# An antibody Fv against a FeoA-like protein

The starting design is an antibody Fv modelled on a bacterial ferrous iron transporter FeoA-like domain-containing protein. Its heavy chain meets an acidic patch, while its light chain lies against the target's strands. All structures and binding effects here are computed, not measured, and may be mistaken.

Target: MNCATFNNLMTSSVSLKEEYLIVPKNLSQAEINKEYMIKDVIADDKDIVDFLFTLGCFKGETITIISILAENFVITLKDARYSIDSELAAAVLL

Starting design: VH: QITLKESGPTLVKPTQTLTLTCTFSGFSLSTSGRRVSWIRQPPGKALEWLASIYGNEKIYYNPSLKSRLTVTKDTSKNQVVLTMTNMDPVDTATYYCARILGGARQYWGQGTLVTVSS VL: DIQMTQSPSSLSTSVGDRVTITCRASQDVIIFLAWYQQKPGKAPKLLIYDATRLQSGVASRFSGSGSGTDFTFTISSLQPEDVATYFCQQSYGYPWTFGQGTKLEIK

Co-folded model of the target and the binder:
């Protein structure tokens, strides 16, 4: 067995681990132009949860950040664009 | 239920320093993305944004007034304090504190009129 | 700073009339545009956010349109309780800036 075969296996293992570790906890930590699935909507303020539900932020829905400008997030959800701030984005778990 | 209320002097002499306190309930300003904003309105004129302070201590000031403004918070008291130095009669306005959430949900204090006598 | 220019500065019209108010931003604010109603002695009330979206609990006769730099606010049929000052606000970036307002009166 040569060193090249062993190094290839180790490299593959490290790559899988890095991809696993980049999944953001919530939308405020997510990447622009990447599609995510909403896992849950949780906040200590019921008004935040209620508002996000009026936008259609339900478990299983797909959400994408289009741009981030000084704490403002432009998102797409169900083919519509919305403006939310970082507090609202943090309530959207991924 | 979220509420905010402004308190402080209603009459200030020119050159004096204004200190206003925003006392709020129904949320804590400890969350990094959460903010409270100060906005004023001179009688009969447009609203003017003064500053926003975030739970992570980030602060944004209106550049035209930055040298005169200081905003601090006391998380244990649910308070945000605005200090504005060198007051002038043109600074006569109603001062509001507000929690503006994503632009869509807004909670404003009732406002406090501050008169700066000439 | 992004300047918000609002037109007209005042408007006097009749109950049932359609009211149109415009707001122009000095640079592109995309959809970060809100419309407010303010009555004397009261804090502003949000009517429209993200340029076109009606705030919860606001009557359907109010609407907004536009994107980028040119925005329009409409009252489809003016009611007596709509007497107020109306103004736009951009939240694209700090400093947030507001239109100078349109005072709406009934003849």
């Amino acid at each position: 067995m040569n060193c090249a075969t062993f190094n290839n296996l180790m490299t593959s293992s490290v790559s899988l681990k890095e991809e696993y570790l980049i999944v953001p906890k919530n939308l405020s930590q997510a990447e622009i132009n990447k599609e995510y699935m909403i896992k849950d909507v949780i906040a200590d303020d019921k008004d935040i949860v209620d508002f996000l539900f009026t936008l259609g932020c339900f478990k299983g829905e797909t959400i994408t950040i289009i741009s981030i400008l000084a704490e403002n997030f432009v998102i797409t959800l169900k083919d519509a664009r919305y403006s939310i701030d970082s507090e609202l984005a943090a309530a959207v778990l991924l | 239920q979220i509420t905010l209320k402004e308190s402080g002097p209603t009459l200030v002499k020119p050159t004096q320093t204004l200190t206003l306190t925003c006392t709020f309930s129904g949320f804590s300003l400890s969350t990094s993305g959460r903010r409270v904003s100060w906005i004023r309105q001179p009688p009969g004129k447009a609203l003017e944004w003064l500053a926003s302070i975030y739970g992570n201590e980030k602060i944004y000031y209106n550049p035209s007034l930055k040298s005169r403004l200081t905003v601090t918070k006391d998380t244990s008291k649910n308070q945000v304090v605005l200090t504005m130095t060198n007051m002038d009669p043109v600074d006569t306005a109603t001062y509001y504190c507000a929690r503006i959430l994503g632009g869509a949900r807004q909670y404003w204090g009732q406002g406090t009129l501050v008169t700066v006598s000439s | 700073d992004i300047q918000m220019t609002q037109s007209p500065s005042s408007l006097s019209t009749s109950v049932g009339d359609r009211v149109t108010i415009t707001c122009r931003a000095s640079q592109d604010v995309i959809i970060f545009l809100a419309w407010y109603q303010q009555k004397p002695g009261k804090a502003p009330k949000l009517l429209i956010y993200d340029a076109t979206r009606l705030q919860s609990g606001v009557a359907s006769r109010f609407s907004g349109s536009g994107s980028g730099t040119d925005f329009t606010f409409t009252i489809s049929s003016l009611q007596p309780e709509d007497v107020a000052t109306y103004f736009c606000q951009q939240s694209y970036g700090y400093p947030w800036t507001f239109g100078q307002g349109t005072k709406l009166e009934i003849k």

H: and L: mark the binder's heavy and light chains, and unprefixed residues are the target's. Numbering is sequential along each chain.

## The heavy loops and the acidic patch

What verdict would you give H:R105Y for binding?

Result: Unfavourable; predicted binding goes down. The CDR-H3 arginine rests against D47, while the tyrosine mutant cannot be placed reliably. This acidic neighbourhood probably prefers a positive charge.

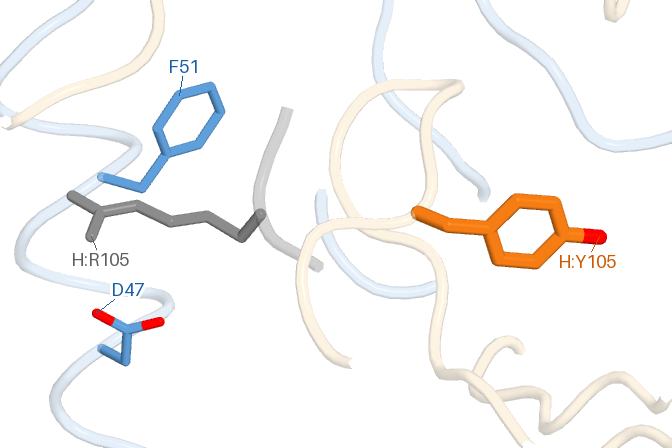
H:R105Y overlaid on the earlier pose near D47 and F51, with the old side chain gray, the new orange and target residues blue. Each close-up shows one of several predicted models, with close polar atoms joined by dashes; only those that persist from model to model count as bonds in the text.

Does H:R35E render the binder less effective?

Result: Yes, it is predicted to be less effective. The CDR-H1 arginine forms a salt bridge with D85. Glutamate would plausibly repel that partner, though no dependable pose shows this.

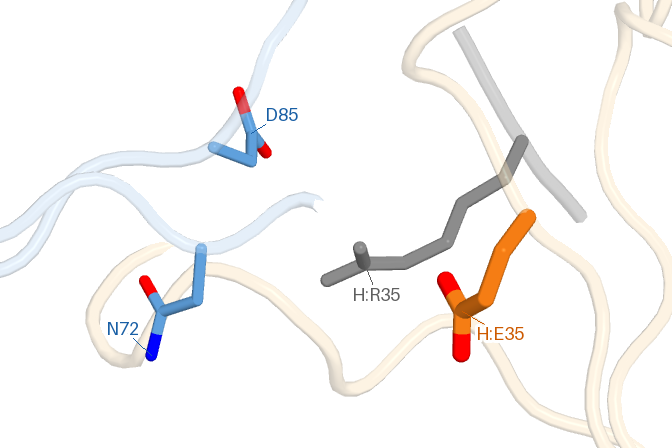
H:R35E with N72 and D85.

Do H:I100A, H:L101R and H:G102Y together leave binding unchanged?

Result: Yes, computed binding is about the same, so the starting design stays. Arginine trades leucine's packing against E87 for salt bridges to D45 and E87. That gain may be offset, since the H:G102 backbone hydrogen bond to D85 and H:I100's faint contact there both disappear.

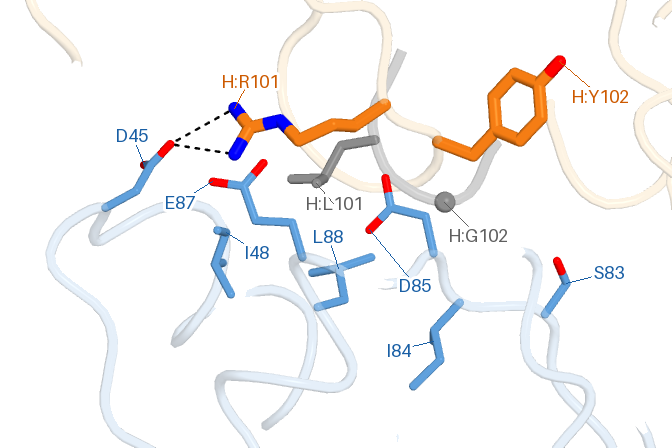
H:L101R and H:G102Y with D45, D85, E87 and neighbours.

Is H:I100W deleterious to binding?

Result: No; it is predicted to be advantageous, and becomes the best design so far. Both side chains merely graze D85 from CDR-H3. Elsewhere L:I31 gains packing against R81, but the contacts do not clearly explain the improvement.

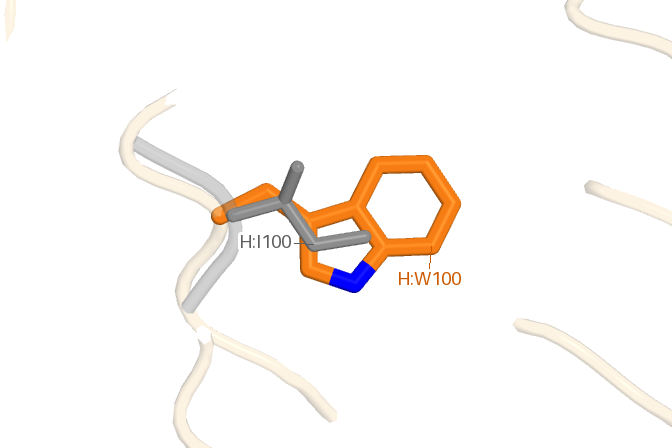
H:I100W, with no target residue close enough to draw.

Do H:G103D, H:Y107R and L:Y94H strengthen the binder's hold?

Result: No, modelled binding gets far weaker. Beforehand, H:G103 brushes F51, H:Y107 hydrogen-bonds to D47 and L:Y94 rests against A70. The mutant has no reliable pose, and no single replacement can be blamed.

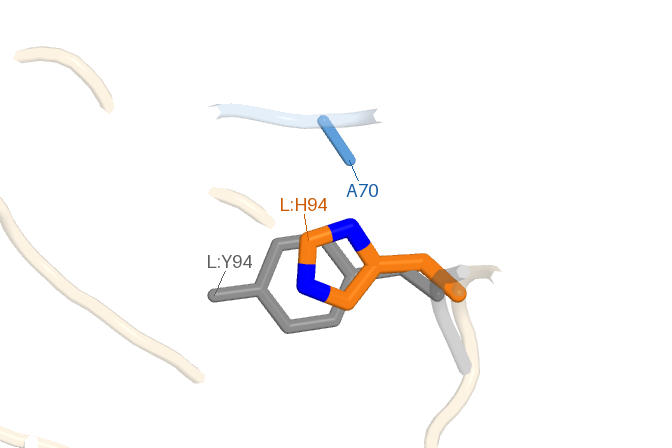
L:Y94H overlaid on the earlier pose beside A70.

What verdict would you give H:R34K?

Result: Unfavourable; predicted binding falls. Lysine keeps this CDR-H1 position's salt bridges to D44 and E87, but H:G33 loses its backbone hydrogen bond to S86 and L:I31 leaves R81. Arginine's shape may matter alongside its charge.

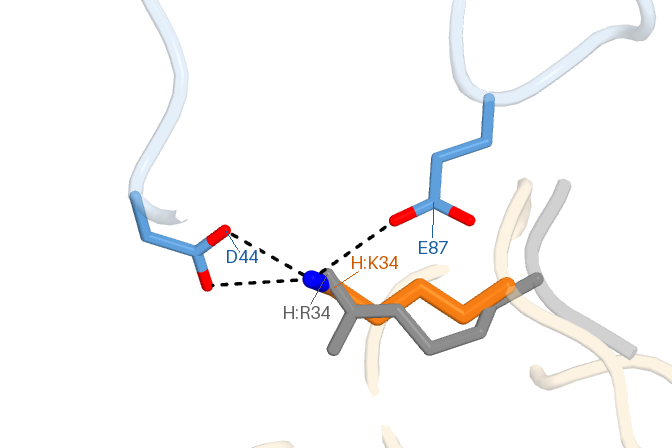
H:R34K with D44 and E87.

## The light chain and the strands

Does L:F32V make the binder less effective?

Result: No, it is predicted to be far more effective, and joins H:I100W in the best design so far. In CDR-L1, phenylalanine contacts V74 and S83, whereas valine keeps only S83. L:I30 now reaches V74 and R81, and H:R105 meets F51, suggesting that the smaller side chain lets other residues settle closer.

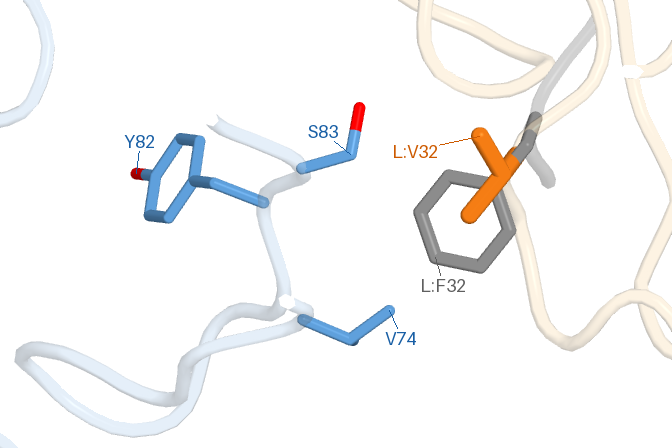
L:F32V with V74, Y82 and S83.

Does L:D50L leave binding unchanged?

Result: No, computed binding drops sharply. Leucine still lies against Y82 and S83, but cannot make the CDR-L2 aspartate's hydrogen bonds to the backbone and side chain of S83. L:I31 and L:R53 also lose Y82. Polar anchoring appears important here.

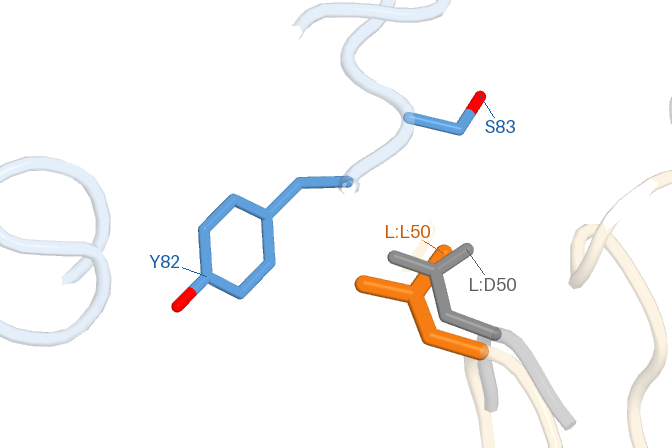
L:D50L with Y82 and S83.

## Around E71, E87 and D47

Are H:R34I, H:Y54I and H:R99Q deleterious together?

Result: Yes, strongly so in the prediction. Both arginines give up salt bridges to E87, and isoleucine at H:54 only skims E71, where tyrosine packed. Lost charge pairing is a likely cause, though the replacements are not tested separately.

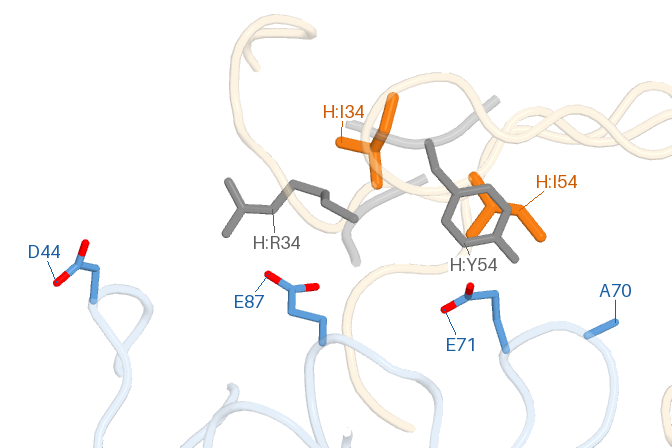
H:R34I and H:Y54I with D44, A70, E71 and E87.

Does H:K58R strengthen the hold on the target?

Result: No, predicted binding stays roughly where it was, and the replacement is not kept. Either CDR-H2 side chain forms a salt bridge with E71. An added bridge from H:R99 to D45 brings no evident benefit.

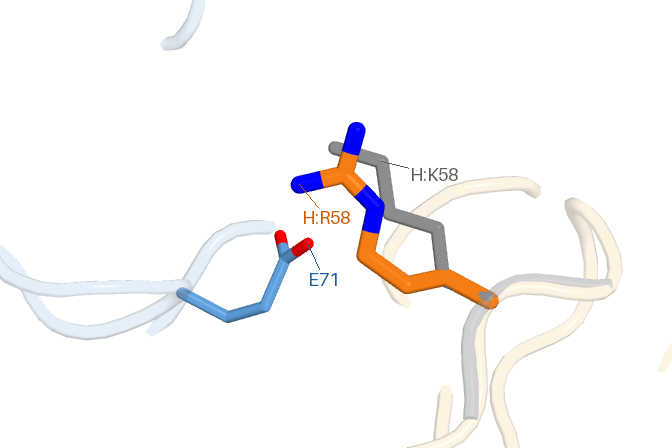
H:K58R with E71.

How would you judge H:R105H?

Result: Very unfavourable; modelled binding falls steeply. In the best design so far, this arginine pairs with D47 and leans on F51. Histidine holds neither, the pose shifts, and H:R99 loses its salt bridge to E87.

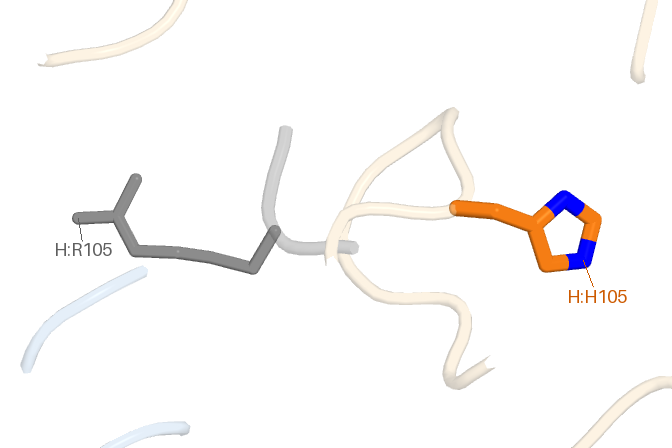
H:R105H, with the old binder overlaid on the new pose.

Does H:R105N render the binder less effective?

Result: Yes, it is expected to be less effective. Asparagine also loses D47 and F51, and new contacts elsewhere, including H:W100 against I84 and D85, apparently fail to compensate. Like tyrosine and histidine, it lacks arginine's combination of reach and steady positive charge.

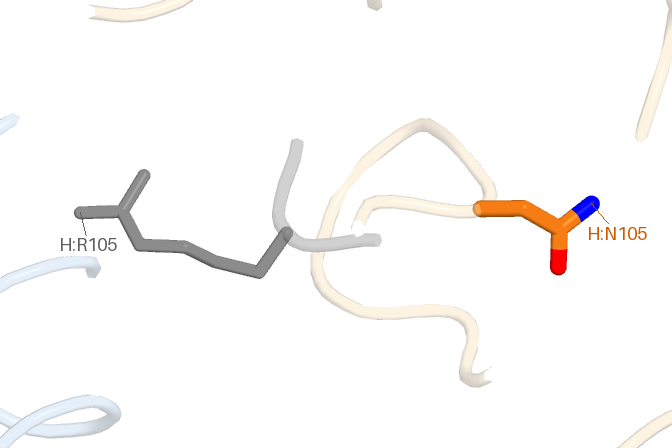
H:R105N, with the old binder overlaid on the new pose.

## Where the chains meet, around S83 and D85

Do H:G102D, L:I31V and L:S91T leave binding unchanged?

Result: No, predicted binding goes down. Backbone hydrogen bonds from H:G102 to D85 and from L:S91 to N72 vanish, and the shorter L:V31 keeps R81 but loses Y82. Aspartate beside D85 may add repulsion, though its share is unknown.

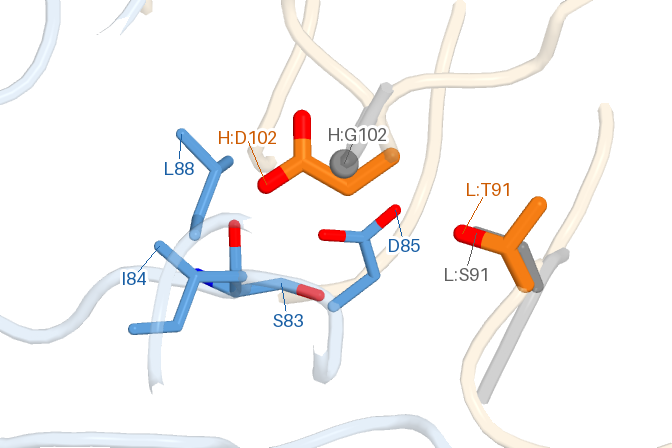
H:G102D and L:S91T with S83, I84, D85 and L88.

Is combining H:W100I, H:G103P and L:S91K deleterious?

Result: No; it is computed to be advantageous, and becomes the best design so far. Proline nestles against F51 and S83, where glycine had no lasting contact. The restored H:I100 grazes D85 as tryptophan did, while L:K91 loses serine's backbone hydrogen bond to N72. Proline may fill space and stiffen CDR-H3, but the credit belongs to the set.

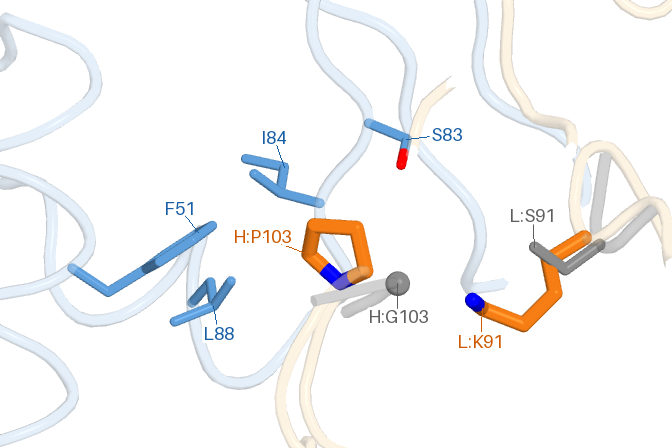
H:G103P and L:S91K with F51, S83, I84 and L88.

Do H:R35S, H:G102L and L:I30E strengthen the binder's grip?

Result: No, predicted binding gets much weaker. Serine loses the salt bridge to D85, although H:L102 keeps the backbone hydrogen bond there. L:E30 exchanges packing against V74 and R81 for a salt bridge to R81. The decline fits a need for H:R35 without isolating it.

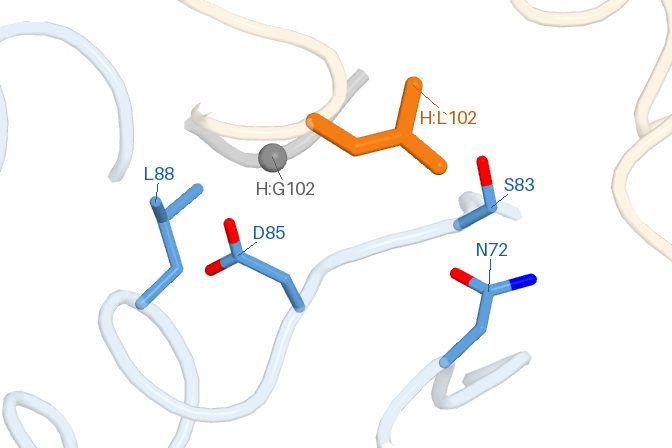
H:G102L with N72, S83, D85 and L88.

## The whole interface

The best design overall carries H:G103P, L:F32V and L:S91K. It is predicted to bind far better than the start, with a confidently modelled interface.

Final design: VH: QITLKESGPTLVKPTQTLTLTCTFSGFSLSTSGRRVSWIRQPPGKALEWLASIYGNEKIYYNPSLKSRLTVTKDTSKNQVVLTMTNMDPVDTATYYCARILGPARQYWGQGTLVTVSS VL: DIQMTQSPSSLSTSVGDRVTITCRASQDVIIVLAWYQQKPGKAPKLLIYDATRLQSGVASRFSGSGSGTDFTFTISSLQPEDVATYFCQQKYGYPWTFGQGTKLEIK

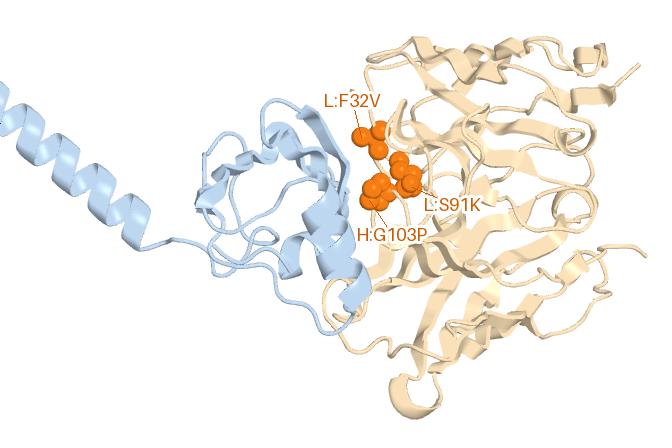
The final complex, target pale blue and binder pale orange, with side chains that differ from the start as orange spheres.

What does this target want from a binder?

The predictions favour arginines facing its acidic patch: H:R34 and H:R99 at E87, H:R35 at D85, and H:R105 at D45 and D47. Nearby, they favour a CDR-H3 that offers D85 a backbone hydrogen bond from H:G102 and covers F51 with compact residues such as H:P103 and H:A104. Along the strands, they prefer modest hydrophobic side chains at L:30 to L:32, with L:D50 hydrogen-bonding to S83.

They argue against replacing those arginines, even with lysine at H:34, and against acidic residues near D85, a bulky ring at L:32, or a nonpolar side chain at L:50.